# An antibody against Evasin-1, mutation by mutation

The surface we are looking at runs from a short helix, across a loop, and onto neighbouring strands, mixing exposed hydrophobic side chains with charged ones. It belongs to Evasin-1, a chemokine-binding protein of the tick Rhipicephalus sanguineus, and our binder is an antibody Fv.

Here is the target: EDDEDYGDLGGCPFLVAENKTGYPTIVACKQDCNGTTETAPNGTRCFSIGDEGLRRMTANLPYDCPLGQCSNGDCIPKETYEVCYRRNWRDKKN

And here is the starting design: VH: QVQLVQSGAEVKKPGSSVKVSCKASGYTFNKYKISWVRQAPGQGLEYLGIILPRVNATNYNEKFKGRVTITADKSTSTAYMELSSLRSEDTAVYYCARLSGDVKIGINGIDVWGQGTMVTVSS VL: DVVMTQSPLSLPVTLGQPASISCRSSQSVVNEDGYTFLYWFQQRPGQSPRRLIYEGSNRDSGVPDRFSGSGSGTDFTLKISRVEAEDVGVYYCMQNLQIPATFGQGTKLEIK

Computed backbone of the complex, before any changes:
């Protein structure tokens, strides 16, 4: 892979939560951007917390986030959990 | 019935440590974060830190970092807070408290409190 | 740290009359997505605190509708439309947008 995440250049990146070391995982398998819907490939690793769950997280506080896999635009939970964090996006952009 | 029951009052000397327990019942212990908050006599509330019990992932108030350790024992549904290098200004009631909501829903904020544990630090 | 300042610190109220408690933060407690990280707690005499309001304005389950929260940014208000005897206690605001979470100093509500 190049230095950038897929979809980032389209101005409609999938929102991510990160593990403790900064490894990103998407929180929803579908997003609507400018009248188009993008879906993550089936089998893509995801947290089943959704965009709204992520937006309500306190930045840099640990959360026990349910893991799943994308299937046809839905994050299907797998009954496993990983610690995830919301990071300040402003800091990430720099 | 959701309940947090804490260990009894303690009297400690300066420089020593205290470890307070908080036994949870009436809910799935691993599903909810536990925080610790203290209240010095006649004063307001002060946050110490938080733990995710399933994996013992923590976040501490930097004011207490290096002196506070928060742990959880999943098999007994019990959280612990240990404060070391005690000073007289650490005299307070120490509360454990559950944060509301499933992580999945993203609700944050304490919804259930333990009864409190008085810790007195005096020579 | 975000400083949370409550006023008044002592609030004597006649039974059946309204009460209003102000909470002001030293920094915004609303995040970049517009979510409010402001909470109100009630501590009745001899009891542990209990949550009344989450995310600025939402009443917790089982909280009477005479309690309401409002505000945005740095200025928030808890209102009790008609004070009842059971409302006696100390009220705290709390923010948890910025680590560490911080509380106001408390407002003691009493019936005159």
């Amino acid at each position: 892979e190049d230095d950038e995440d897929y979809g980032d250049l389209g101005g409609c990146p999938f929102l991510v939560a990160e593990n403790k070391t900064g490894y990103p995982t998407i929180v929803a398998c579908k997003q609507d951007c400018n009248g188009t819907t993008e879906t993550a490939p089936n089998g893509t690793r995801c947290f089943s917390i959704g965009d709204e769950g992520l937006r309500r997280m306190t930045a840099n506080l640990p959360y026990d986030c349910p893991l799943g896999q994308c299937s046809n635009g839905d994050c299907i939970p797998k009954e496993t959990y990983e610690v995830c964090y919301r990071r300040n996006w402003r800091d990430k952009k720099n | 019935q959701v309940q947090l029951v804490q260990s009894g009052a303690e009297v400690k000397k300066p420089g020593s440590s205290v470890k307070v327990s908080c036994k949870a019942s009436g809910y799935t212990f691993n599903k909810y974060k536990i925080s610790w908050v203290r209240q010095a006599p006649g004063q307001g509330l002060e946050y110490l830190g938080i733990i995710l019990p399933r994996v013992n992932a923590t976040n501490y108030n930097e004011k207490f970092k290096g002196r506070v350790t928060i742990t959880a024992d999943k098999s007994t549904s019990t959280a612990y807070m240990e404060l070391s290098s005690l000073r007289s200004e650490d005299t307070a009631v120490y509360y454990c408290a559950r944060l509301s909501g499933d992580v999945k829903i993203g609700i944050n904020g304490i919804d259930v409190w333990g009864q409190g544990t008085m810790v007195t630090v005096s020579s | 740290d975000v400083v949370m300042t409550q006023s008044p610190l002592s609030l004597p109220v006649t039974l059946g009359q309204p009460a209003s408690i102000s909470c002001r933060s030293s920094q915004s407690v609303v995040n970049e997505d517009g979510y409010t990280f402001l909470y109100w707690f009630q501590q009745r005499p001899g009891q542990s605190p209990r949550r009344l309001i989450y995310e600025g304005s939402n009443r917790d389950s089982g909280v009477p509708d005479r309690f309401s929260g409002s505000g945005s940014g740095t200025d928030f208000t808890l209102k009790i439309s008609r004070v009842e005897a059971e409302d006696v206690g100390v009220y705290y605001c709390m923010q948890n947008l910025q680590i560490p979470a911080t509380f106001g100093q408390g407002t003691k509500l009493e019936i005159k």

All structures and outcomes come from computation, with nothing measured in an experiment. Numbering is sequential along each chain and follows no antibody scheme. Binder residues carry VH or VL, and the others are the target's. We compare each mutant with the reference, meaning the best design so far.

## VL Leu97 to Ile

We begin with VL Leu97 to Ile, which ranks slightly better and becomes the reference. In CDR-L3, leucine grazes the target's Thr58, and isoleucine brushes Ala59 too. Elsewhere, VH Asn108 gains a hydrogen bond to Thr58, while VH Val103 leaves Tyr63. The benefit may be indirect.

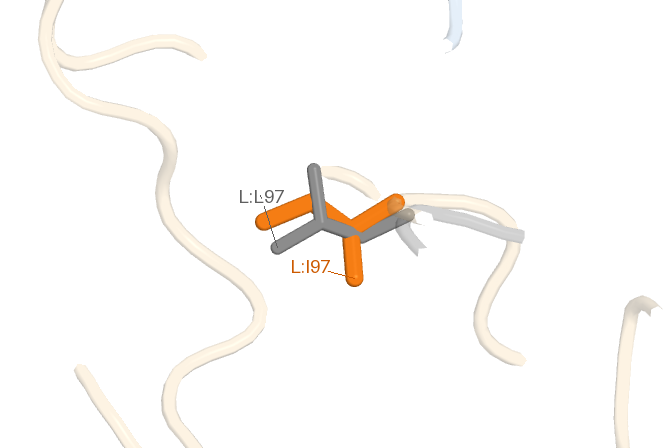
VL Leu97 to Ile, with the old side chain gray and the new one orange; target residues, blue in these close-ups, are too distant to appear here. These views use one predicted model apiece and draw its polar contacts as dashes; a bond that most other predictions lack is treated as absent in the text.

## VH Val103 to His

VH Val103 to His ranks about the same, so the reference stands. This CDR-H3 position trades contact with the target's Asp64 and Pro66 for contact with Tyr81, apparently an even exchange.

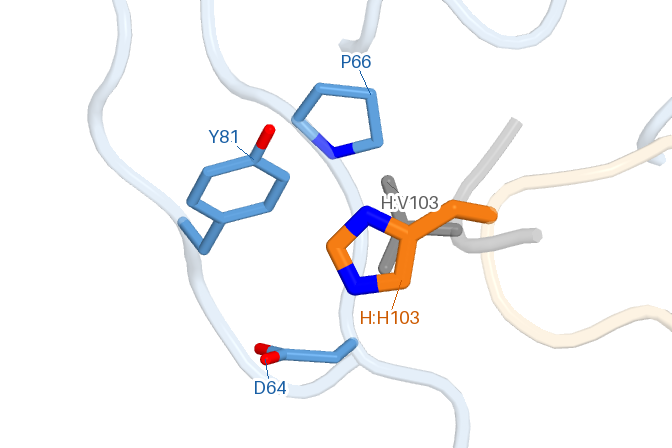
VH Val103 to His, with the target's Asp64, Pro66 and Tyr81.

## VH Thr58 to Met

Changing VH Thr58 to Met leaves predicted binding much as it was, and we keep threonine. It only skims the target's Pro62 from CDR-H2, and methionine finds no lasting partner, so probably little is at stake.

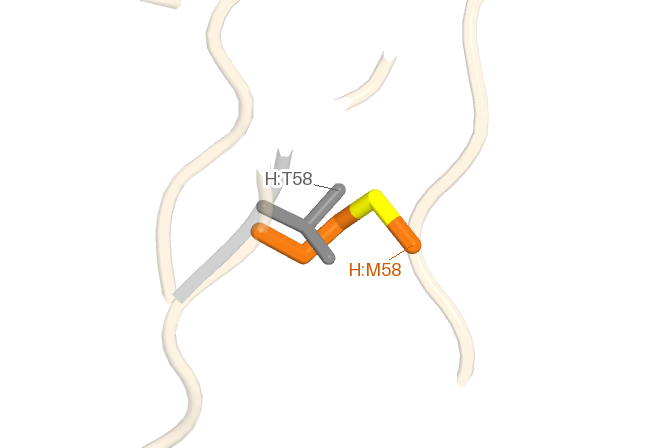
VH Thr58 to Met, with no target residue near enough to show.

## VL Glu32 to Ser

With VL Glu32 to Ser, the mutant ranks level with the reference and is set aside. The CDR-L1 glutamate forms a salt bridge with the target's Arg86, which serine hardly reaches. Either the bridge adds little, or shifts elsewhere compensate.

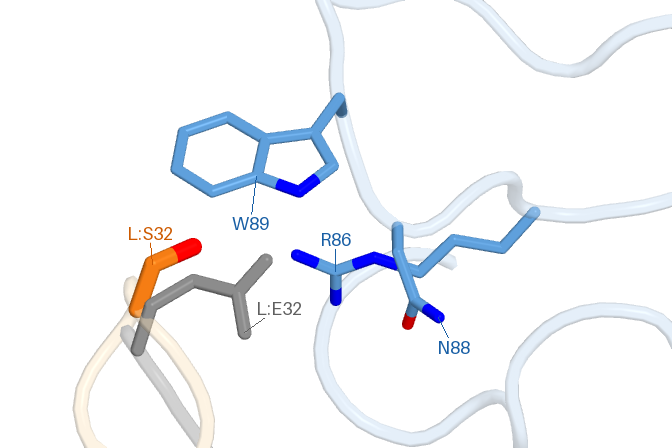
VL Glu32 to Ser, beside the target's Arg86, Asn88 and Trp89.

## VH Lys104 to Arg

VH Lys104 to Arg is predicted to bind about equally well, leaving the reference unchanged. In CDR-H3, lysine lightly touches the target's Ser48, Ile49 and Pro66. Arginine hydrogen-bonds to Ser48 and rests against the other two. Losses elsewhere, including the salt bridge from VL Glu55 to the target's Arg56, may offset that.

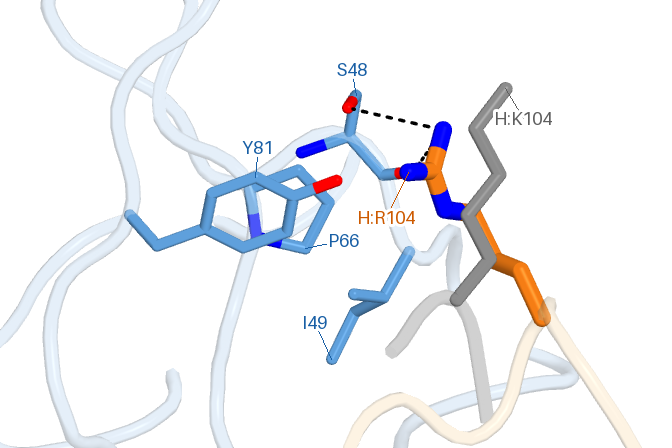
VH Lys104 to Arg, with the target's Ser48, Ile49, Pro66 and Tyr81.

## VL Glu32 to Asp

Next, VL Glu32 to Asp makes no real difference to the ranking, and glutamate stays. Aspartate keeps the charge but is one carbon shorter, and the bridge to the target's Arg86 disappears. As with serine, that bridge looks dispensable.

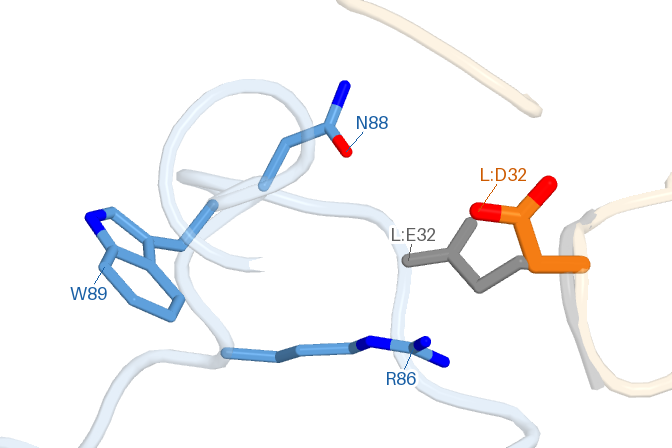
VL Glu32 to Asp, near the target's Arg86, Asn88 and Trp89.

## VH Gly106 to Asn

VH Gly106 to Asn gives a comparable predicted binder and is not adopted. A faint contact between this CDR-H3 position and the target's Arg56 goes, as do hydrogen bonds from VH Asn108. A new salt bridge from VH Asp102 to Arg56 may help balance the loss.

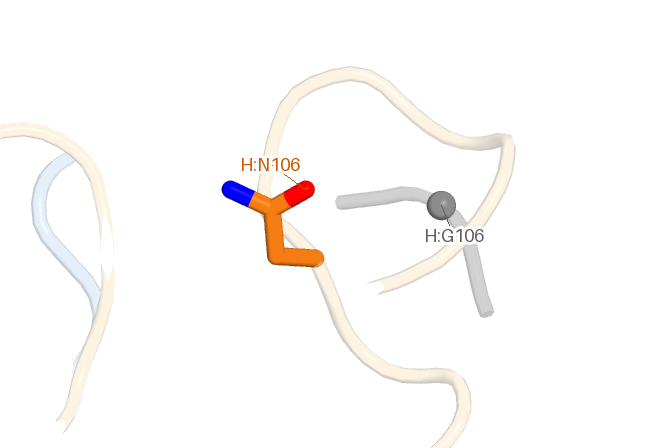
VH Gly106 to Asn, with the old binder laid onto the new pose and no target residue within range.

## VH Arg54 to Val

VH Arg54 to Val is predicted to diminish binding, so we retain arginine. From CDR-H2, it forms a salt bridge with the target's Asp64, lies against Tyr81 and hydrogen-bonds to that tyrosine's backbone. Valine merely touches Asp64. These strands seem to favor arginine's reach and positive charge.

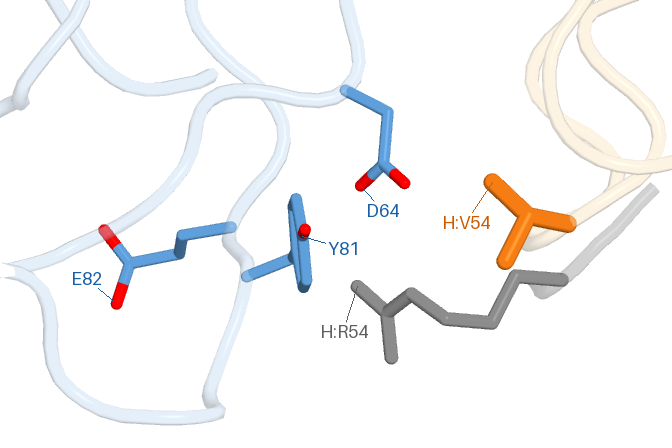
VH Arg54 to Val, facing the target's Asp64, Tyr81 and Glu82.

## VL Phe37 to Asp

For VL Phe37 to Asp, the ranking hardly moves, and the reference holds. The CDR-L1 ring covers the target's Arg56, Met57 and Thr58, whereas aspartate makes only glancing contact. The contacts do not explain why losing so much packing is tolerated.

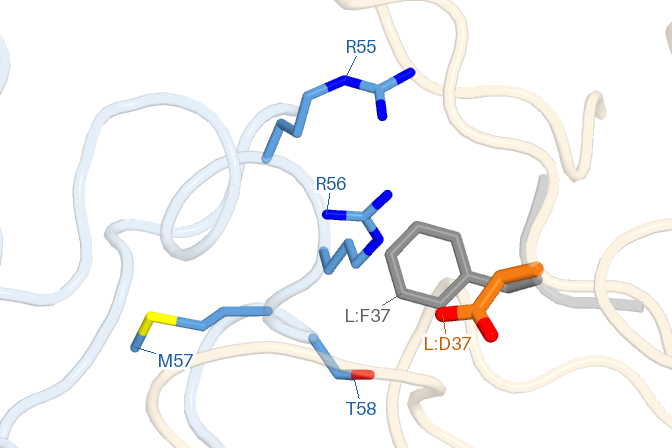
VL Phe37 to Asp, with the target's Arg55, Arg56, Met57 and Thr58.

## VL Asn96 to Ser

VL Asn96 to Ser ranks alongside the reference and is left behind. Both residues hydrogen-bond to the target's Thr58 through the CDR-L3 backbone, which is probably why the side-chain swap matters little.

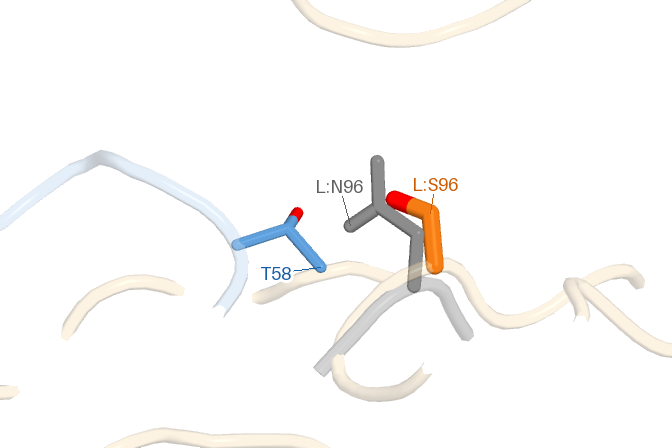
VL Asn96 to Ser, next to the target's Thr58.

## VH Asn30 to Thr, VH Lys104 to Arg and VL Ile99 to Leu

This mutant combines VH Asn30 to Thr, VH Lys104 to Arg and VL Ile99 to Leu. It is predicted to bind slightly better, and all three enter the reference.

In CDR-H1, threonine just skims the target's Asp64, as asparagine does. The arginine settles against Ile49 and Pro66, and the CDR-L3 leucine adds Thr58 to an existing contact with Leu61. VH Gly101 also gains a backbone hydrogen bond with Asp64. Closer packing may help, but we cannot credit any one mutation, and the arginine alone is neutral.

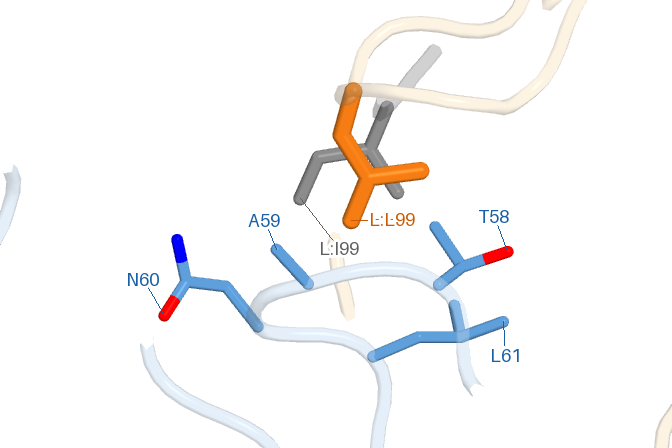
VL Ile99 to Leu, with the target's Thr58, Ala59, Asn60 and Leu61.

## VH Gly101 to Leu

VH Gly101 to Leu makes a poorer predicted binder, and glycine stays. Its CDR-H3 backbone hydrogen-bonds to the backbone of the target's Asp64, while leucine holds no stable contact. A bulky side chain may prevent that close approach or disfavor the loop shape it needs.

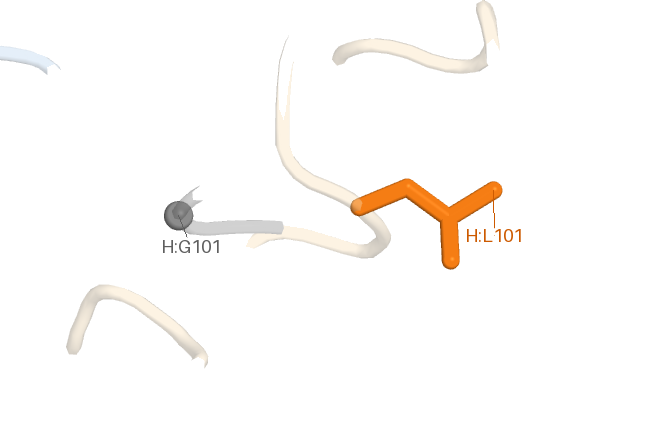
VH Gly101 to Leu, with the old binder overlaid on the new pose and no target residue close enough to draw.

## VH Ala57 to Thr

VH Ala57 to Thr is predicted to boost binding, and we carry it forward. Both residues sit against the target's Pro62 from CDR-H2. The larger threonine might fit more snugly, but the unchanged contacts leave the gain unexplained.

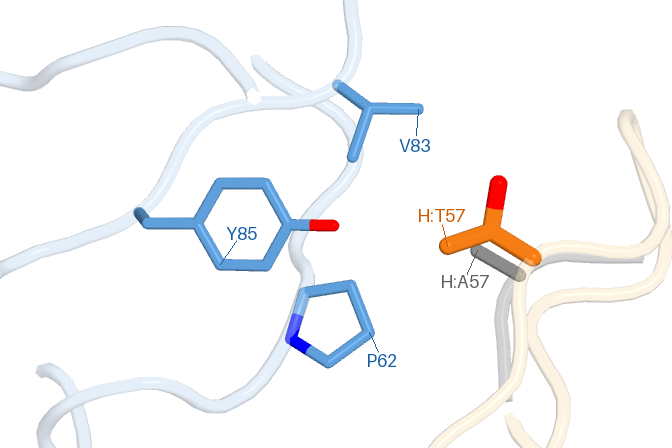
VH Ala57 to Thr, with the target's Pro62, Val83 and Tyr85.

## VH Asn108 to His

VH Asn108 to His probably ranks worse, so asparagine remains. From CDR-H3, it hydrogen-bonds to the target's Tyr63 and the backbone of Arg56, and it also leans on the tyrosine. Histidine keeps none of this, perhaps because its ring cannot match the compact amide's geometry.

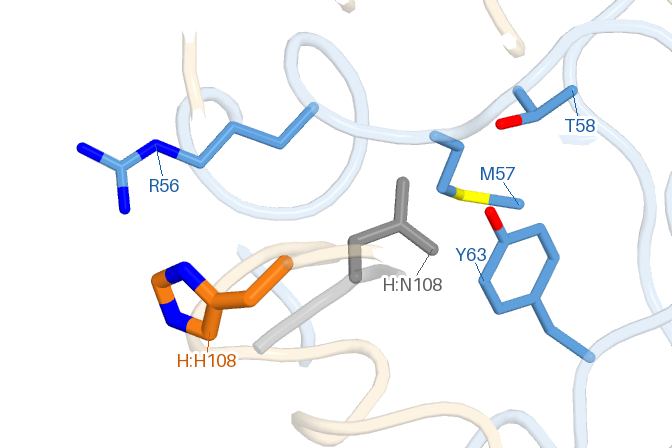
VH Asn108 to His, with the target's Arg56, Met57, Thr58 and Tyr63.

## VL Phe37 to Tyr

VL Phe37 to Tyr is predicted to bind worse and is dropped. Tyrosine preserves the packing against the target's Arg56 and Met57 and adds hydrogen bonds to the backbones of Arg55 and Met57. Across the interface, however, VH Arg54 loses packing and VH Gly101 loses its bond to Asp64. Since the smaller aspartate is tolerated, making room for the extra hydroxyl may shift the whole fit.

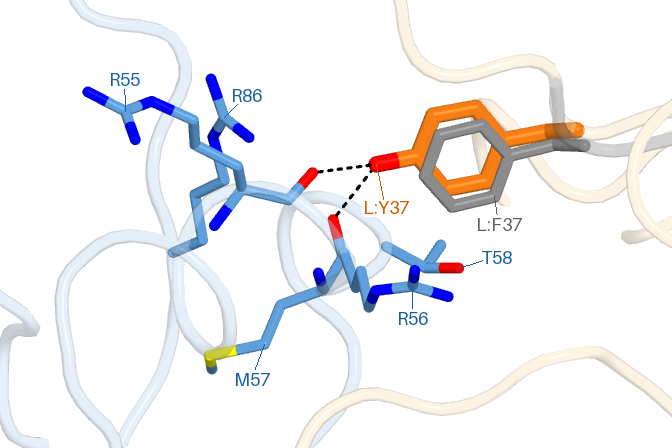
VL Phe37 to Tyr, with the target's Arg55 through Thr58 and Arg86.

## VH Val103 to Trp

VH Val103 to Trp ranks about even, and we stay with valine. In this reference, it nestles among the target's Ile49, Gly53, Arg56, Met57 and Tyr63. Tryptophan retains the first two and reaches Pro66. Together with histidine, this suggests an adaptable position.

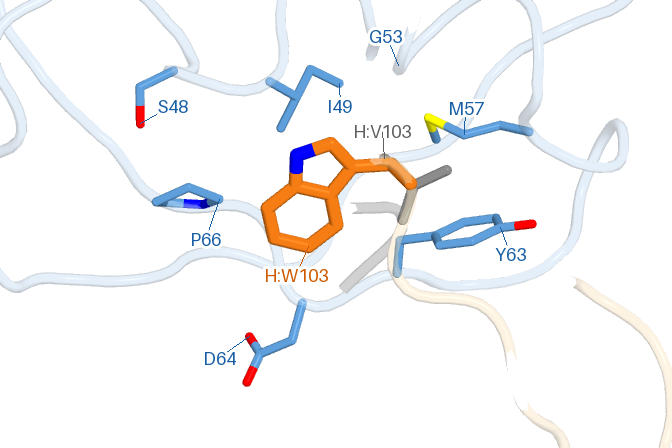
VH Val103 to Trp, among target residues including Ile49, Gly53, Met57, Tyr63 and Pro66.

## VH Gly101 to Arg

VH Gly101 to Arg ranks worse and is not kept. The backbone bond to the target's Asp64 vanishes, and arginine forms no salt bridge in its place. Nearby, VH Val103 loses contact with the target's helix. A charged side chain thus fares like a hydrophobic one, which points to size or backbone freedom as the likely issue.

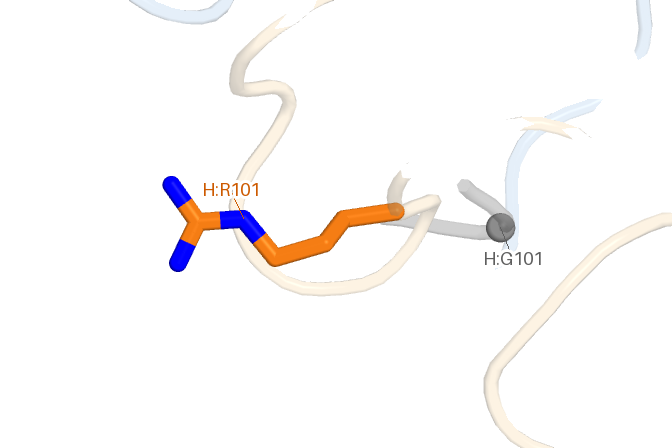
VH Gly101 to Arg, with the old binder superimposed on the new pose and no target residue near enough to appear.

## What Evasin-1 asks of a binder

The best design overall carries VH Asn30 to Thr, Ala57 to Thr and Lys104 to Arg, together with VL Leu97 to Ile and Ile99 to Leu. It ranks far better than the start, with moderate confidence in its predicted interface.

Here is its sequence: VH: QVQLVQSGAEVKKPGSSVKVSCKASGYTFTKYKISWVRQAPGQGLEYLGIILPRVNTTNYNEKFKGRVTITADKSTSTAYMELSSLRSEDTAVYYCARLSGDVRIGINGIDVWGQGTMVTVSS VL: DVVMTQSPLSLPVTLGQPASISCRSSQSVVNEDGYTFLYWFQQRPGQSPRRLIYEGSNRDSGVPDRFSGSGSGTDFTLKISRVEAEDVGVYYCMQNIQLPATFGQGTKLEIK

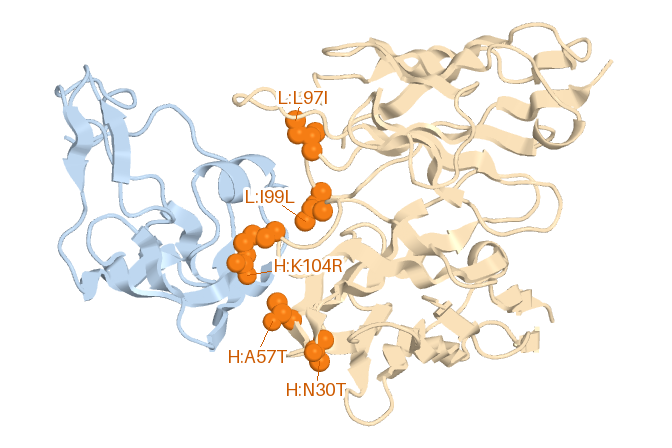
The whole final complex, with the target pale blue, the binder pale orange and side chains that differ from the start as orange spheres.

Along the target's strands, the predictions favor a long, positive side chain at VH 54 to meet Asp64, and glycine at VH 101 to pair with its backbone. They probably also favor a small amide at VH 108, linking Tyr63 and Arg56.

Around the target's loop from Thr58 to Pro62, they favor modest changes in shape. Threonine at VH 57 is the clearest single gain, and isoleucine at VL 97 helps slightly. VH Ile50, VH Leu52 and VL Leu99 supply hydrophobic cover, though their separate contributions are untested.

At the target's helix, the favored design presents VL Tyr35 and VL Phe37, although aspartate is tolerated at the latter. VL 32 and VH 103 also leave room for variation. What the predictions advise against is bulk at VH 101, a short neutral residue at VH 54, tyrosine at VL 37 and, less certainly, histidine at VH 108.